# Reading a nanobody interface with LivF

The target is LivF, the high-affinity branched-chain amino acid transport ATP-binding protein from Pseudomonadota.

Target sequence: MEQNELNNKILSIDNIYGGYGGVNILNGISLHVKNSEIVVIIGPNGSGKSTTMKSICGLVDINSGSIIFKGKEISNMRTDKITSFKIGYVPQENNIFSSLSVEENLEMGAYSEKKGKYNLKNSIERIYKIFPPLKDKQKQAAINLSGGQRQMVAIGRALMLDPDLLLLDEPTAGLSPKFTQLIFDKIVEINNLGVSILMVEQNAKEALSFADRAYVLVMGKNRFEDTGENLLNSEEIGKMFLGG

Starting nanobody, numbered sequentially rather than by an antibody scheme: EVQLVESGGGLVQPGGSLRLSCAASGFTTILRYTIHWVRRAPGKGEELVARIKPYRGETYYADSVKGRFTISADISKNTAYLQMNSLRVEDTAVYYCARSLGYSSGSTSLSNIDHWGQGTLVTVSS

Predicted structure:
């Protein structure tokens, strides 16, 4: 029973403390992601949402607690070693190579793959099936794309190595309402293909509507945890976090 | 603009069957939304008949239709369906397709609906 539950989790974060330059941002954060789940982190700015995500990627000094991915301890592992773990990461900012074309950005997502075992063309075509507008623009420099199209490139690049876990840091930030809807639709489609997702979002109402589980962080600590449905329908959460 | 277009209504005898369709447009996919079938019988209020959240496959049916009606979705056609079997006179109503982002488990509240279709009339009569 307990072993089967542990084997069902792709990611487990247990009571982590840490931050930058000796300053803790994370003050006891715990969460987990089960295989094929969408898990959402919400909360005010400065609550530790993005820092939690960066800690998975080895970008944050963790003083205590643990991060386990697919049964392996990855806390404080070097970032370059973590990139071999089939974790895709889309940060909020600086998430594309602006001077490179769409096609070149996608190719960079497979940079670390071993030659001879990876079919780059098939992977790029898979990305174009997920994001058809990118195919028509494959030769264009990413700087010439709209914000929504750049976000498609960033997500597409993170998907090139067929990750088991996709980390999305505010993927709809700064997007028009139409592109926000499109990106959320694609996130759900990607998850429906079997990709586990951990996502930070400010668009709490919409993210909760499709989240399997969600965590509300405040001041580097867990404040609430429940299914996305329960949090979405909670009167308390609605008043505090959903624009109510 | 978000549109929900119902079809498949008509006149049918008791014990007969009808299949209602709700074609969605103006948004990419029904996958992440909850799609509802709501009916309004003459002189009566709105009754939630069935709902589906195609993402994860969760469904709900009113007690009055359980075992007779089946809700489904075809994501590739962006369309939801209500298969209505063993129809009774009391099933006579205008049937509306509706959309929401979410719902409370076990709730029949319609307060979270953000878009309604135009409705399609189902008449069950001898």
């Amino acid at each position: 029973m307990e072993q089967n539950e542990l084997n069902n989790k792709i990611l487990s974060i247990d009571n982590i403390y840490g931050g930058y330059g000796g300053v803790n941002i994370l003050n006891g954060i715990s969460l987990h992601v089960k295989n094929s789940e969408i898990v959402v982190i919400i909360g005010p700015n400065g609550s530790g949402k993005s820092t939690t995500m960066k800690s998975i990627c080895g970008l944050v000094d963790i003083n205590s607690g643990s991060i386990i991915f697919k049964g392996k301890e990855i806390s404080n592992m070097r970032t370059d070693k973590i990139t071999s773990f089939k974790i895709g990461y889309v940060p909020q900012e600086n998430n594309i190579f602006s001077s490179l074309s769409v096609e070149e950005n996608l190719e960079m997502g497979a940079y670390s793959e071993k030659k001879g075992k990876y079919n780059l063309k098939n992977s790029i075509e898979r990305i174009y099936k997920i994001f058809p507008p990118l195919k028509d623009k494959q030769k264009q420099a990413a700087i010439n794309l709209s914000g929504g199209q750049r976000q498609m490139v960033a997500i597409g690049r993170a998907l090139m190595l067929d990750p088991d876990l996709l980390l999305l840091d505010e993927p709809t930030a700064g997007l028009s309402p139409k592109f926000t809807q499109l990106i959320f639709d694609k996130i759900v489609e990607i998850n429906n293909l079997g990709v586990s997702i951990l996502m930070v979002e400010q668009n709490a109402k919409e993210a909760l509507s499709f989240a399997d589980r969600a965590y509300v962080l405040v001041m580097g600590k867990n404040r609430f945890e429940d299914t996305g449905e329960n949090l979405l329908n909670s009167e308390e959460i609605g008043k505090m976090f959903l624009g109510g | 603009e978000v549109q929900l277009v119902e079809s498949g209504g008509g006149l049918v005898q008791p014990g007969g069957s009808l299949r209602l369709s709700c074609a969605a447009s103006g948004f990419t996919t029904i996958l992440r939304y909850t799609i509802h079938w709501v009916r309004r019988a003459p002189g009566k209020g709105e009754e939630l008949v069935a709902r589906i959240k195609p993402y994860r496959g969760e469904t709900y049916y009113a007690d009055s239709v359980k075992g007779r009606f089946t809700i489904s979705a075809d994501i590739s056609k962006n369309t939801a369906y209500l298969q209505m079997n063993s129809l009774r006179v009391e099933d006579t109503a205008v049937y509306y397709c509706a959309r929401s982002l979410g719902y409370s488990s076990g709730s029949t509240s319609l307060s979270n609906i953000d878009h309604w279709g135009q409705g399609t009339l189902v008449t069950v009569s001898s």

Every structure and every effect on binding described here came from computation, not experiment.

## The CDR2 and CDR3 loops

The first step, p.Arg56Asn in the nanobody's CDR2, ranked far lower than the starting design, which remained the current lead. Arg56 had formed a salt bridge with target Asp212 and hydrogen bonds to target Asn191 and the backbone of Ser36. Asparagine can also donate hydrogen bonds, but it is neutral and much shorter, so lost charge and reach were plausible causes. The variant could not be placed reliably on LivF, leaving its own contacts unknown.

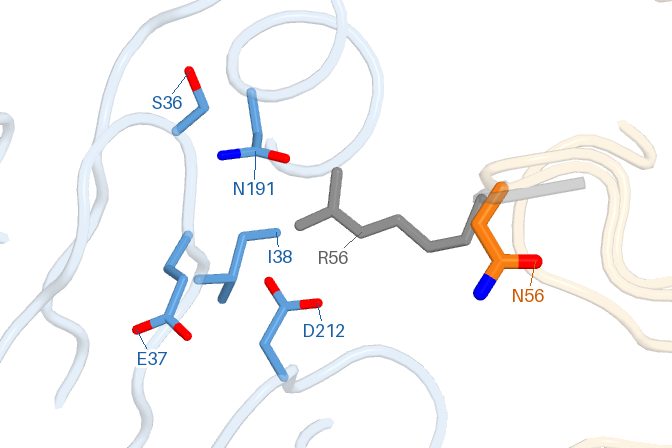
The p.Arg56Asn variant is laid onto the earlier pose, with the old side chain gray, the new one orange, and target residues including Ser36, Asn191 and Asp212 blue. Only one of the repeated predictions is pictured each time, with dashes for its possible hydrogen bonds; the text counts only contacts that most of the models share.

In CDR3, p.Ser104Pro left the ranking about where it was and was not kept. The serine had only grazed target Glu229 and Asn233, whereas proline rested its ring against Asn233. Elsewhere, binder Lys53 lost its hydrogen bond to the backbone of target Ser209, so a gain and a loss may have cancelled.

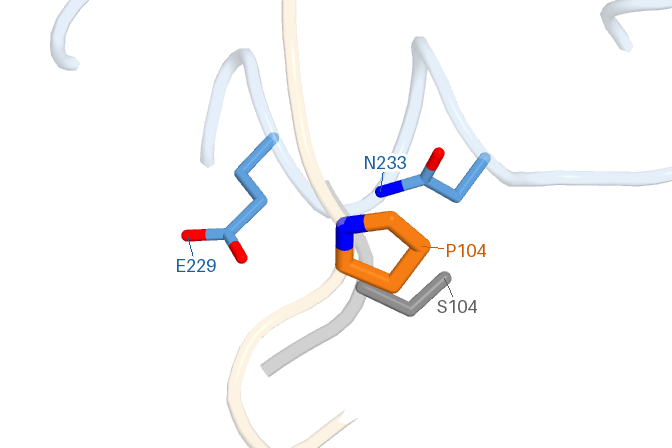
The p.Ser104Pro change is shown beside target Glu229 and Asn233.

Next door, p.Ser105Asn also came out level in the prediction and was set aside. The backbone of Ser105 had hydrogen-bonded to target Glu229, while the asparagine merely brushed target Asn233. That bond apparently contributed little in this design, a reminder that a visible contact need not be an important one.

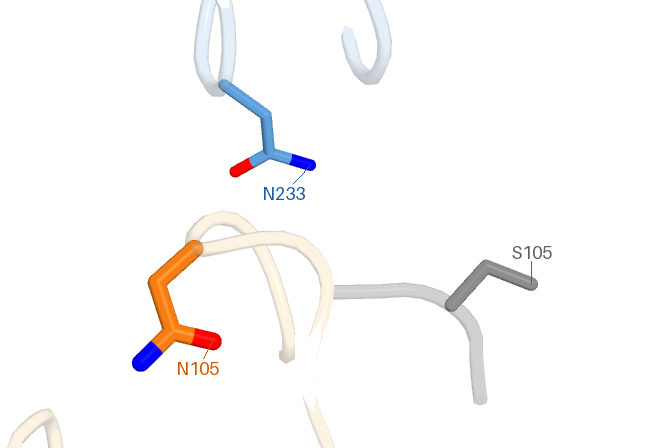
For p.Ser105Asn, the old binder is laid onto the new pose near target Asn233.

Back in CDR2, p.Arg56Phe gave a much poorer predicted binder. No dependable model of the complex emerged. Phenylalanine is large, but its side chain offers neither a charge for target Asp212 nor a donor for Ser36 and Asn191, which suggested that bulk alone could not replace arginine.

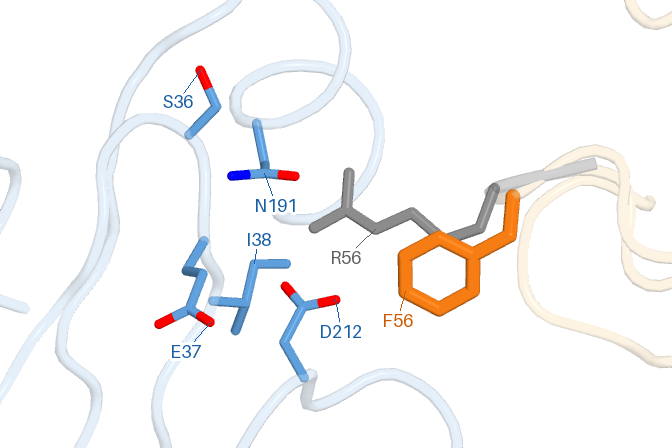
The p.Arg56Phe variant is overlaid on the earlier pose near target Ser36, Ile38, Asn191 and Asp212.

With p.Lys53Pro, in the same loop, the modelled interaction got weaker. Lys53 had hydrogen-bonded to the backbone of target Ser209, and the variant's placement was uncertain. Since that bond had also vanished with p.Ser104Pro at no net cost, its loss may not be the whole explanation. Proline restricts the backbone and could have altered the shape of CDR2.

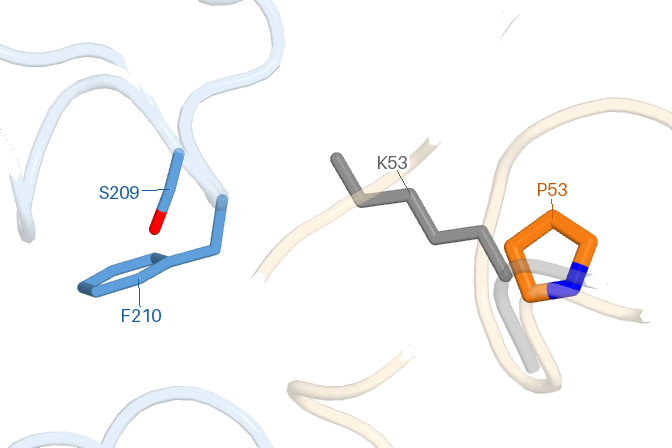
The p.Lys53Pro change appears with target Ser209 and Phe210.

The change p.Arg56His came out far behind the current lead. It yielded no trustworthy pose, so any explanation rests on chemistry. Histidine is often grouped with the basic residues, yet it is mostly uncharged near neutral pH and shorter than arginine, probably making it a poor partner for target Asp212.

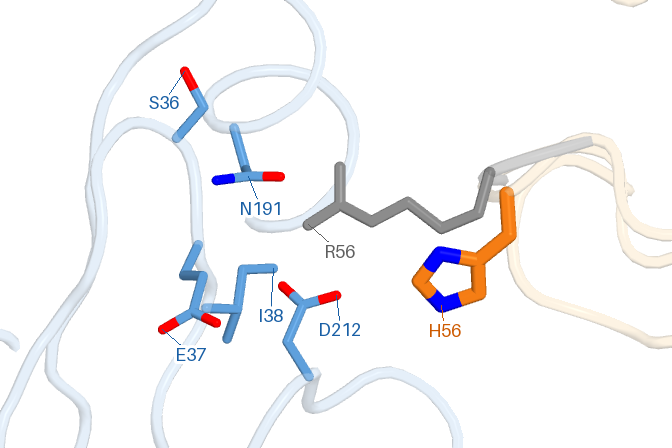
The p.Arg56His variant is superimposed on the earlier pose beside target Ser36, Asn191 and Asp212.

At the same position, p.Arg56Tyr was expected to hurt binding greatly. Its contacts could not be established either. Tyrosine adds a hydrogen-bonding hydroxyl to the phenylalanine ring, but it still cannot reproduce arginine's salt bridge to target Asp212. The starting design stayed in the lead.

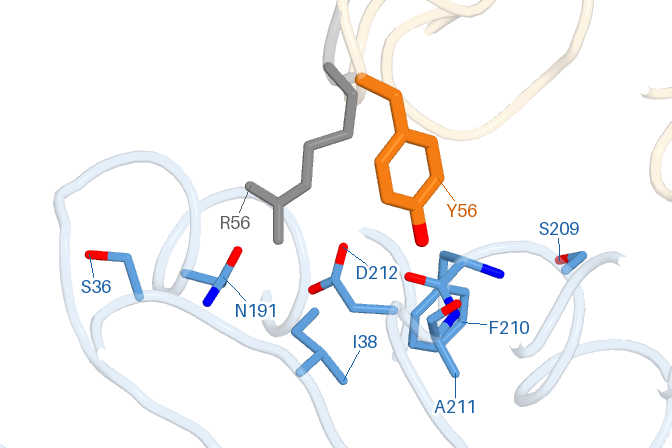
The p.Arg56Tyr variant is laid onto the earlier pose among target Ser36, Asn191, Phe210 and Asp212.

## CDR1, CDR2 and the target's acidic helices

In CDR1, p.Tyr33Arg ranked far lower. Tyr33 had made only glancing contact with target Gln181 and Asp185, and the variant had no well-defined position on the target, so the contacts did not explain so large a drop. The aromatic ring may have supported the nanobody's own loops. A nearby acidic residue was evidently not enough to make arginine suitable.

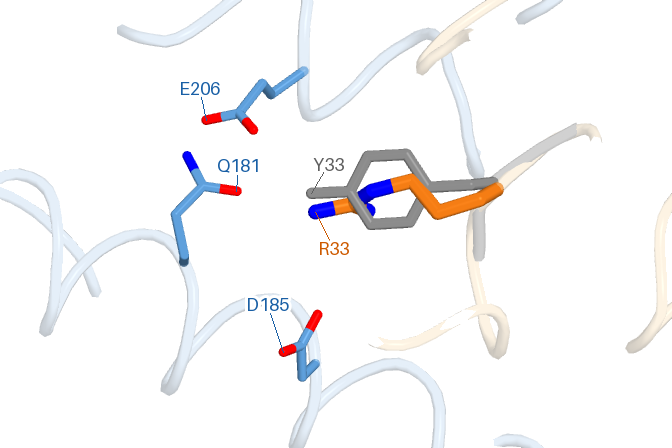
The p.Tyr33Arg variant is overlaid on the earlier pose with target Gln181, Asp185 and Glu206.

The CDR2 change p.Glu58Asp made no appreciable difference to predicted binding and was not carried forward. Glu58 had sat close to target Glu229, putting negative charges side by side. The shorter aspartate had no persistent contact with LivF, so simply drawing the charge back seemed to achieve little.

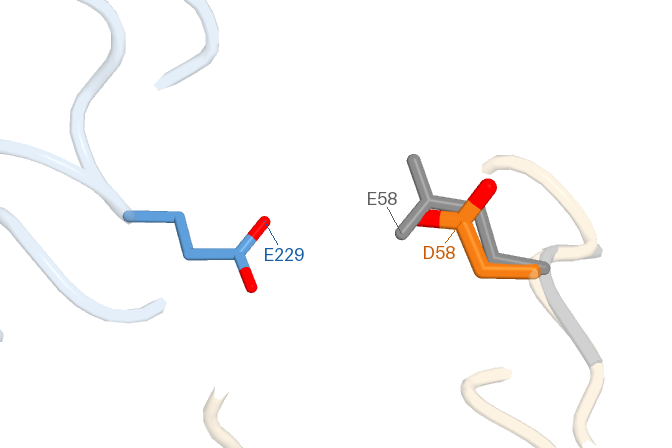
The p.Glu58Asp change is shown near target Glu229.

The modelled interaction became much weaker with p.Arg32Tyr in CDR1. Arg32 had lain against target Phe184, Asp185 and Val188, hydrogen-bonded to Gln181, and formed salt bridges with Asp185 and Glu206. Arginine suits such a mixed surface because its hydrocarbon stem can meet nonpolar groups while its tip pairs with acids. The variant could not be positioned with confidence, but a rigid, neutral ring probably could not fill both roles.

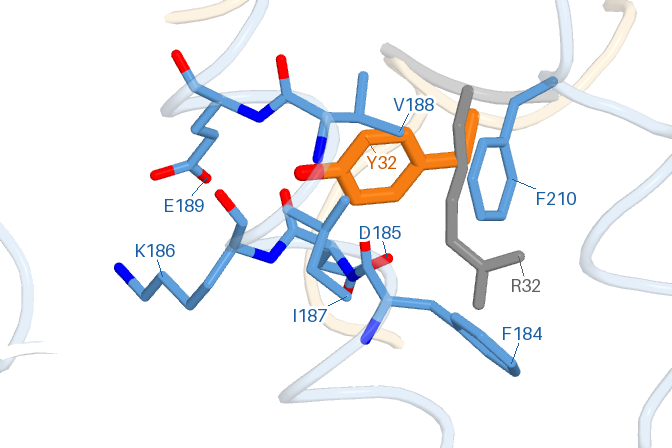
The p.Arg32Tyr variant is set onto the earlier pose near target Phe184, Asp185, Val188 and Phe210.

The next step, p.Glu58Lys in CDR2, ranked higher and became the current lead. Where glutamate had faced a like charge, lysine formed a salt bridge with target Glu229. The gain came even though binder Thr28 lost its hydrogen bond to target Asp185 in this model. Read alongside the aspartate result, this suggested that reversing the charge mattered more than shortening the side chain.

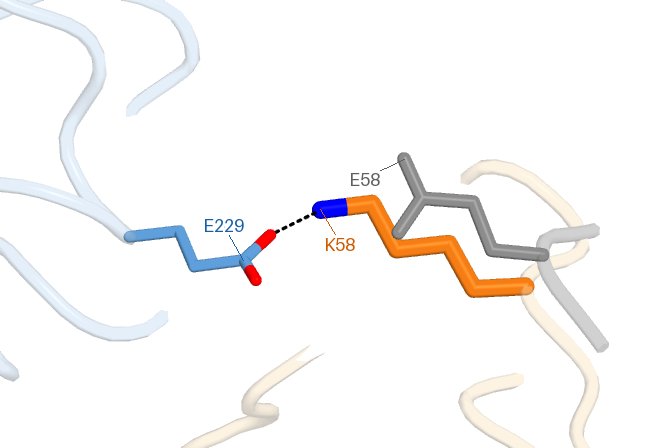
The p.Glu58Lys change is drawn opposite target Glu229.

## Around target Val188 and Asn191

Added to the Lys58 design, p.Tyr55His in CDR2 produced a better predicted binder and was carried forward. Tyr55 had leaned on target Val188, Asn191 and Phe210 and hydrogen-bonded to Asn191. Histidine retained the packing against Val188 and the bond to Asn191 while giving up the rest. These contacts did not by themselves explain the gain, although a smaller, more polar ring may have fitted this partly polar surface more comfortably.

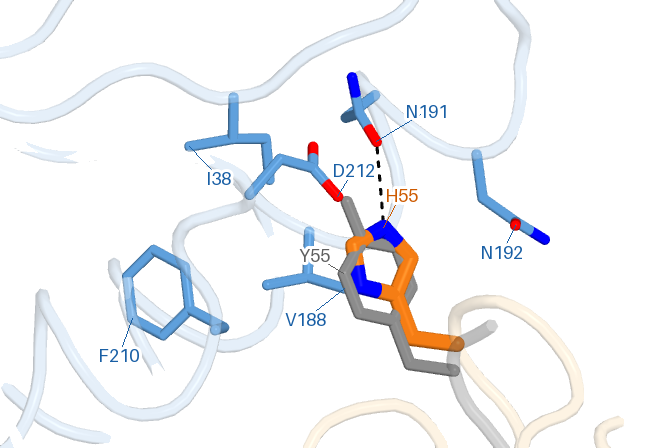
The p.Tyr55His change is shown among target Ile38, Val188, Asn191 and Phe210.

Against the current lead, now carrying His55 and Lys58, p.Arg32Lys came out behind in the prediction and was dropped. Lysine preserved the salt bridge to target Asp185, a hydrogen bond to Gln181, and the packing against Phe184, Asp185 and Val188. It even reached target Phe210, while binder His55 gained contact with target Ile38. What disappeared was arginine's additional hydrogen bond to the backbone of Gln181. Arginine's broad guanidinium group can donate to more widely spaced acceptors than lysine's amine, and that may have outweighed the added packing.

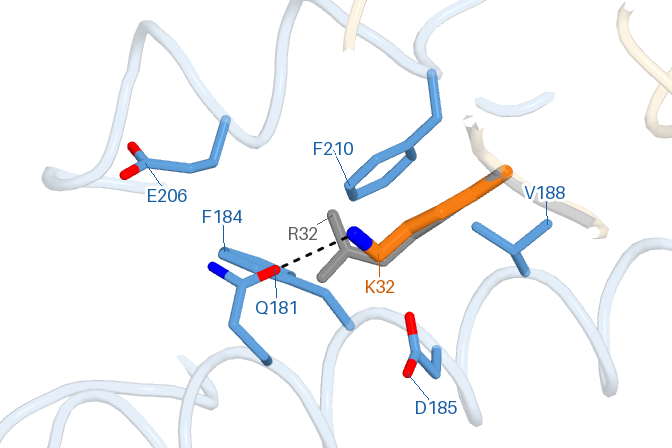
The p.Arg32Lys change appears with target Gln181, Phe184, Asp185, Val188 and Phe210.

The same substitution in CDR2, p.Arg56Lys, ranked about level with the current lead, which kept its arginine. Lysine maintained the salt bridge to target Asp212 and the hydrogen bond to the Ser36 backbone, but not the bond to Asn191. This supported the inference that position 56 chiefly needed a long, positively charged side chain. Binder Lys58 also lost its salt bridge to target Glu229 without an evident penalty, so its earlier benefit may have owed something to general charge complementarity as well as to that particular pairing.

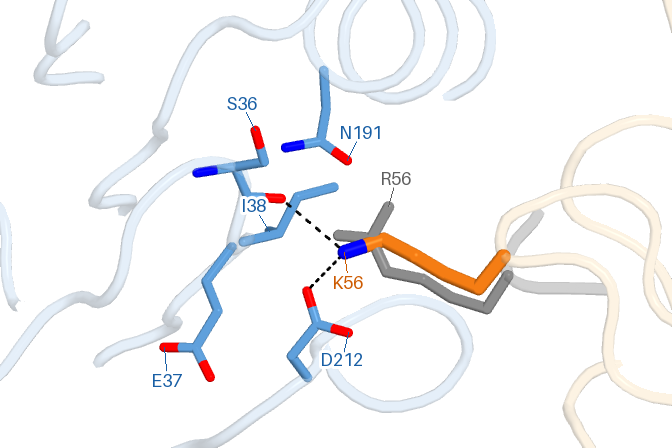
The p.Arg56Lys change is shown beside target Ser36, Asn191 and Asp212.

## The Glu189 and Asp212 sides of the site

In CDR1, p.Thr28His was expected to help binding, and it joined His55 and Lys58 in the current lead. In the preceding lead's model, Thr28 had touched target Leu182 and Asp185, with its hydrogen bond to Asp185 present again. Histidine kept that packing, extended it to Lys186, and hydrogen-bonded to Glu189 instead. The larger side chain thus reached a turn farther along the target helix, and this wider coverage plausibly accounted for the gain.

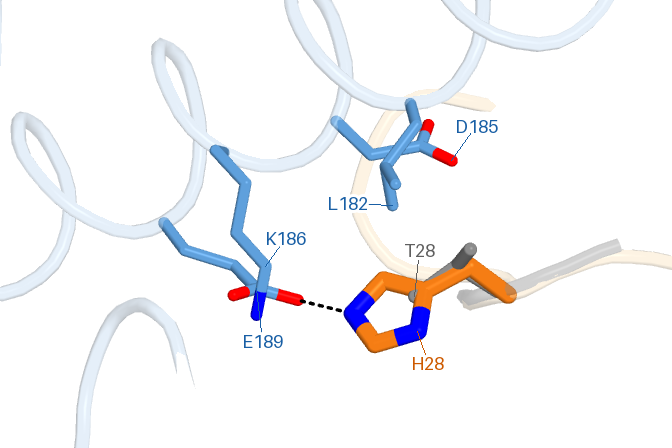
The p.Thr28His change is drawn with target Leu182, Asp185, Lys186 and Glu189.

Tried again in this background, p.Arg56Asn ranked far lower and was not retained. This time the new contacts could be read: asparagine only skimmed target Asp212, and the salt bridge and the hydrogen bonds to Ser36 and Asn191 were gone. Binder Ser105 also lost a hydrogen bond to target Glu229. The gains elsewhere had apparently not relieved the need for charge and reach at position 56.

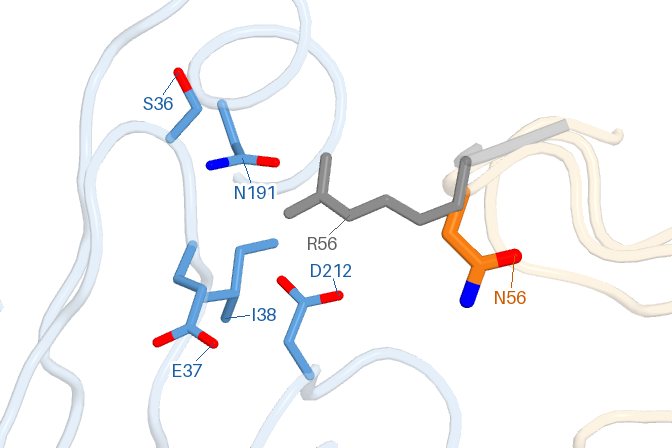
The p.Arg56Asn change is shown with target Ser36, Asn191 and Asp212.

## The interface as a whole

The best design overall was p.Thr28His + p.Tyr55His + p.Glu58Lys. It ranked far higher than the start, and its interface was predicted with confidence.

Final nanobody sequence: EVQLVESGGGLVQPGGSLRLSCAASGFHTILRYTIHWVRRAPGKGEELVARIKPHRGKTYYADSVKGRFTISADISKNTAYLQMNSLRVEDTAVYYCARSLGYSSGSTSLSNIDHWGQGTLVTVSS

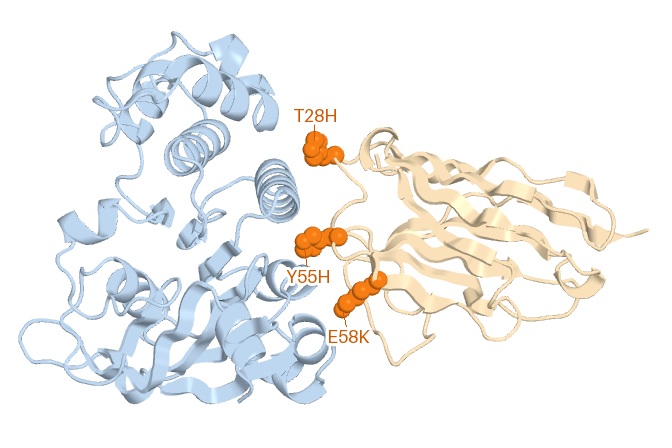
The whole final complex shows LivF in pale blue and the nanobody in pale orange, with side chains that differ from the start as orange spheres.

The predictions favored a binder that met this acidic surface with well-placed positive charges, above all at nanobody positions 32 and 56. Position 32 did best with arginine, which in the final model lay across target Phe184 and Val188 while engaging Gln181, Asp185 and Glu206. Position 56 accepted either arginine or lysine to reach target Asp212 and the Ser36 backbone. Around these anchors, the preferred residues were lysine at 58 facing target Glu229, histidine at 55 against target Val188 and Asn191, and histidine at 28 reaching target Glu189. CDR3 positions 104 and 105 each tolerated the substitution tried, without benefit.

The predictions argued against neutral or aromatic residues at 56, tyrosine or even lysine at 32, and leaving an acidic side chain at 58. They also disfavored proline at 53 and arginine in place of Tyr33, so positive charge was expected to help only at particular positions.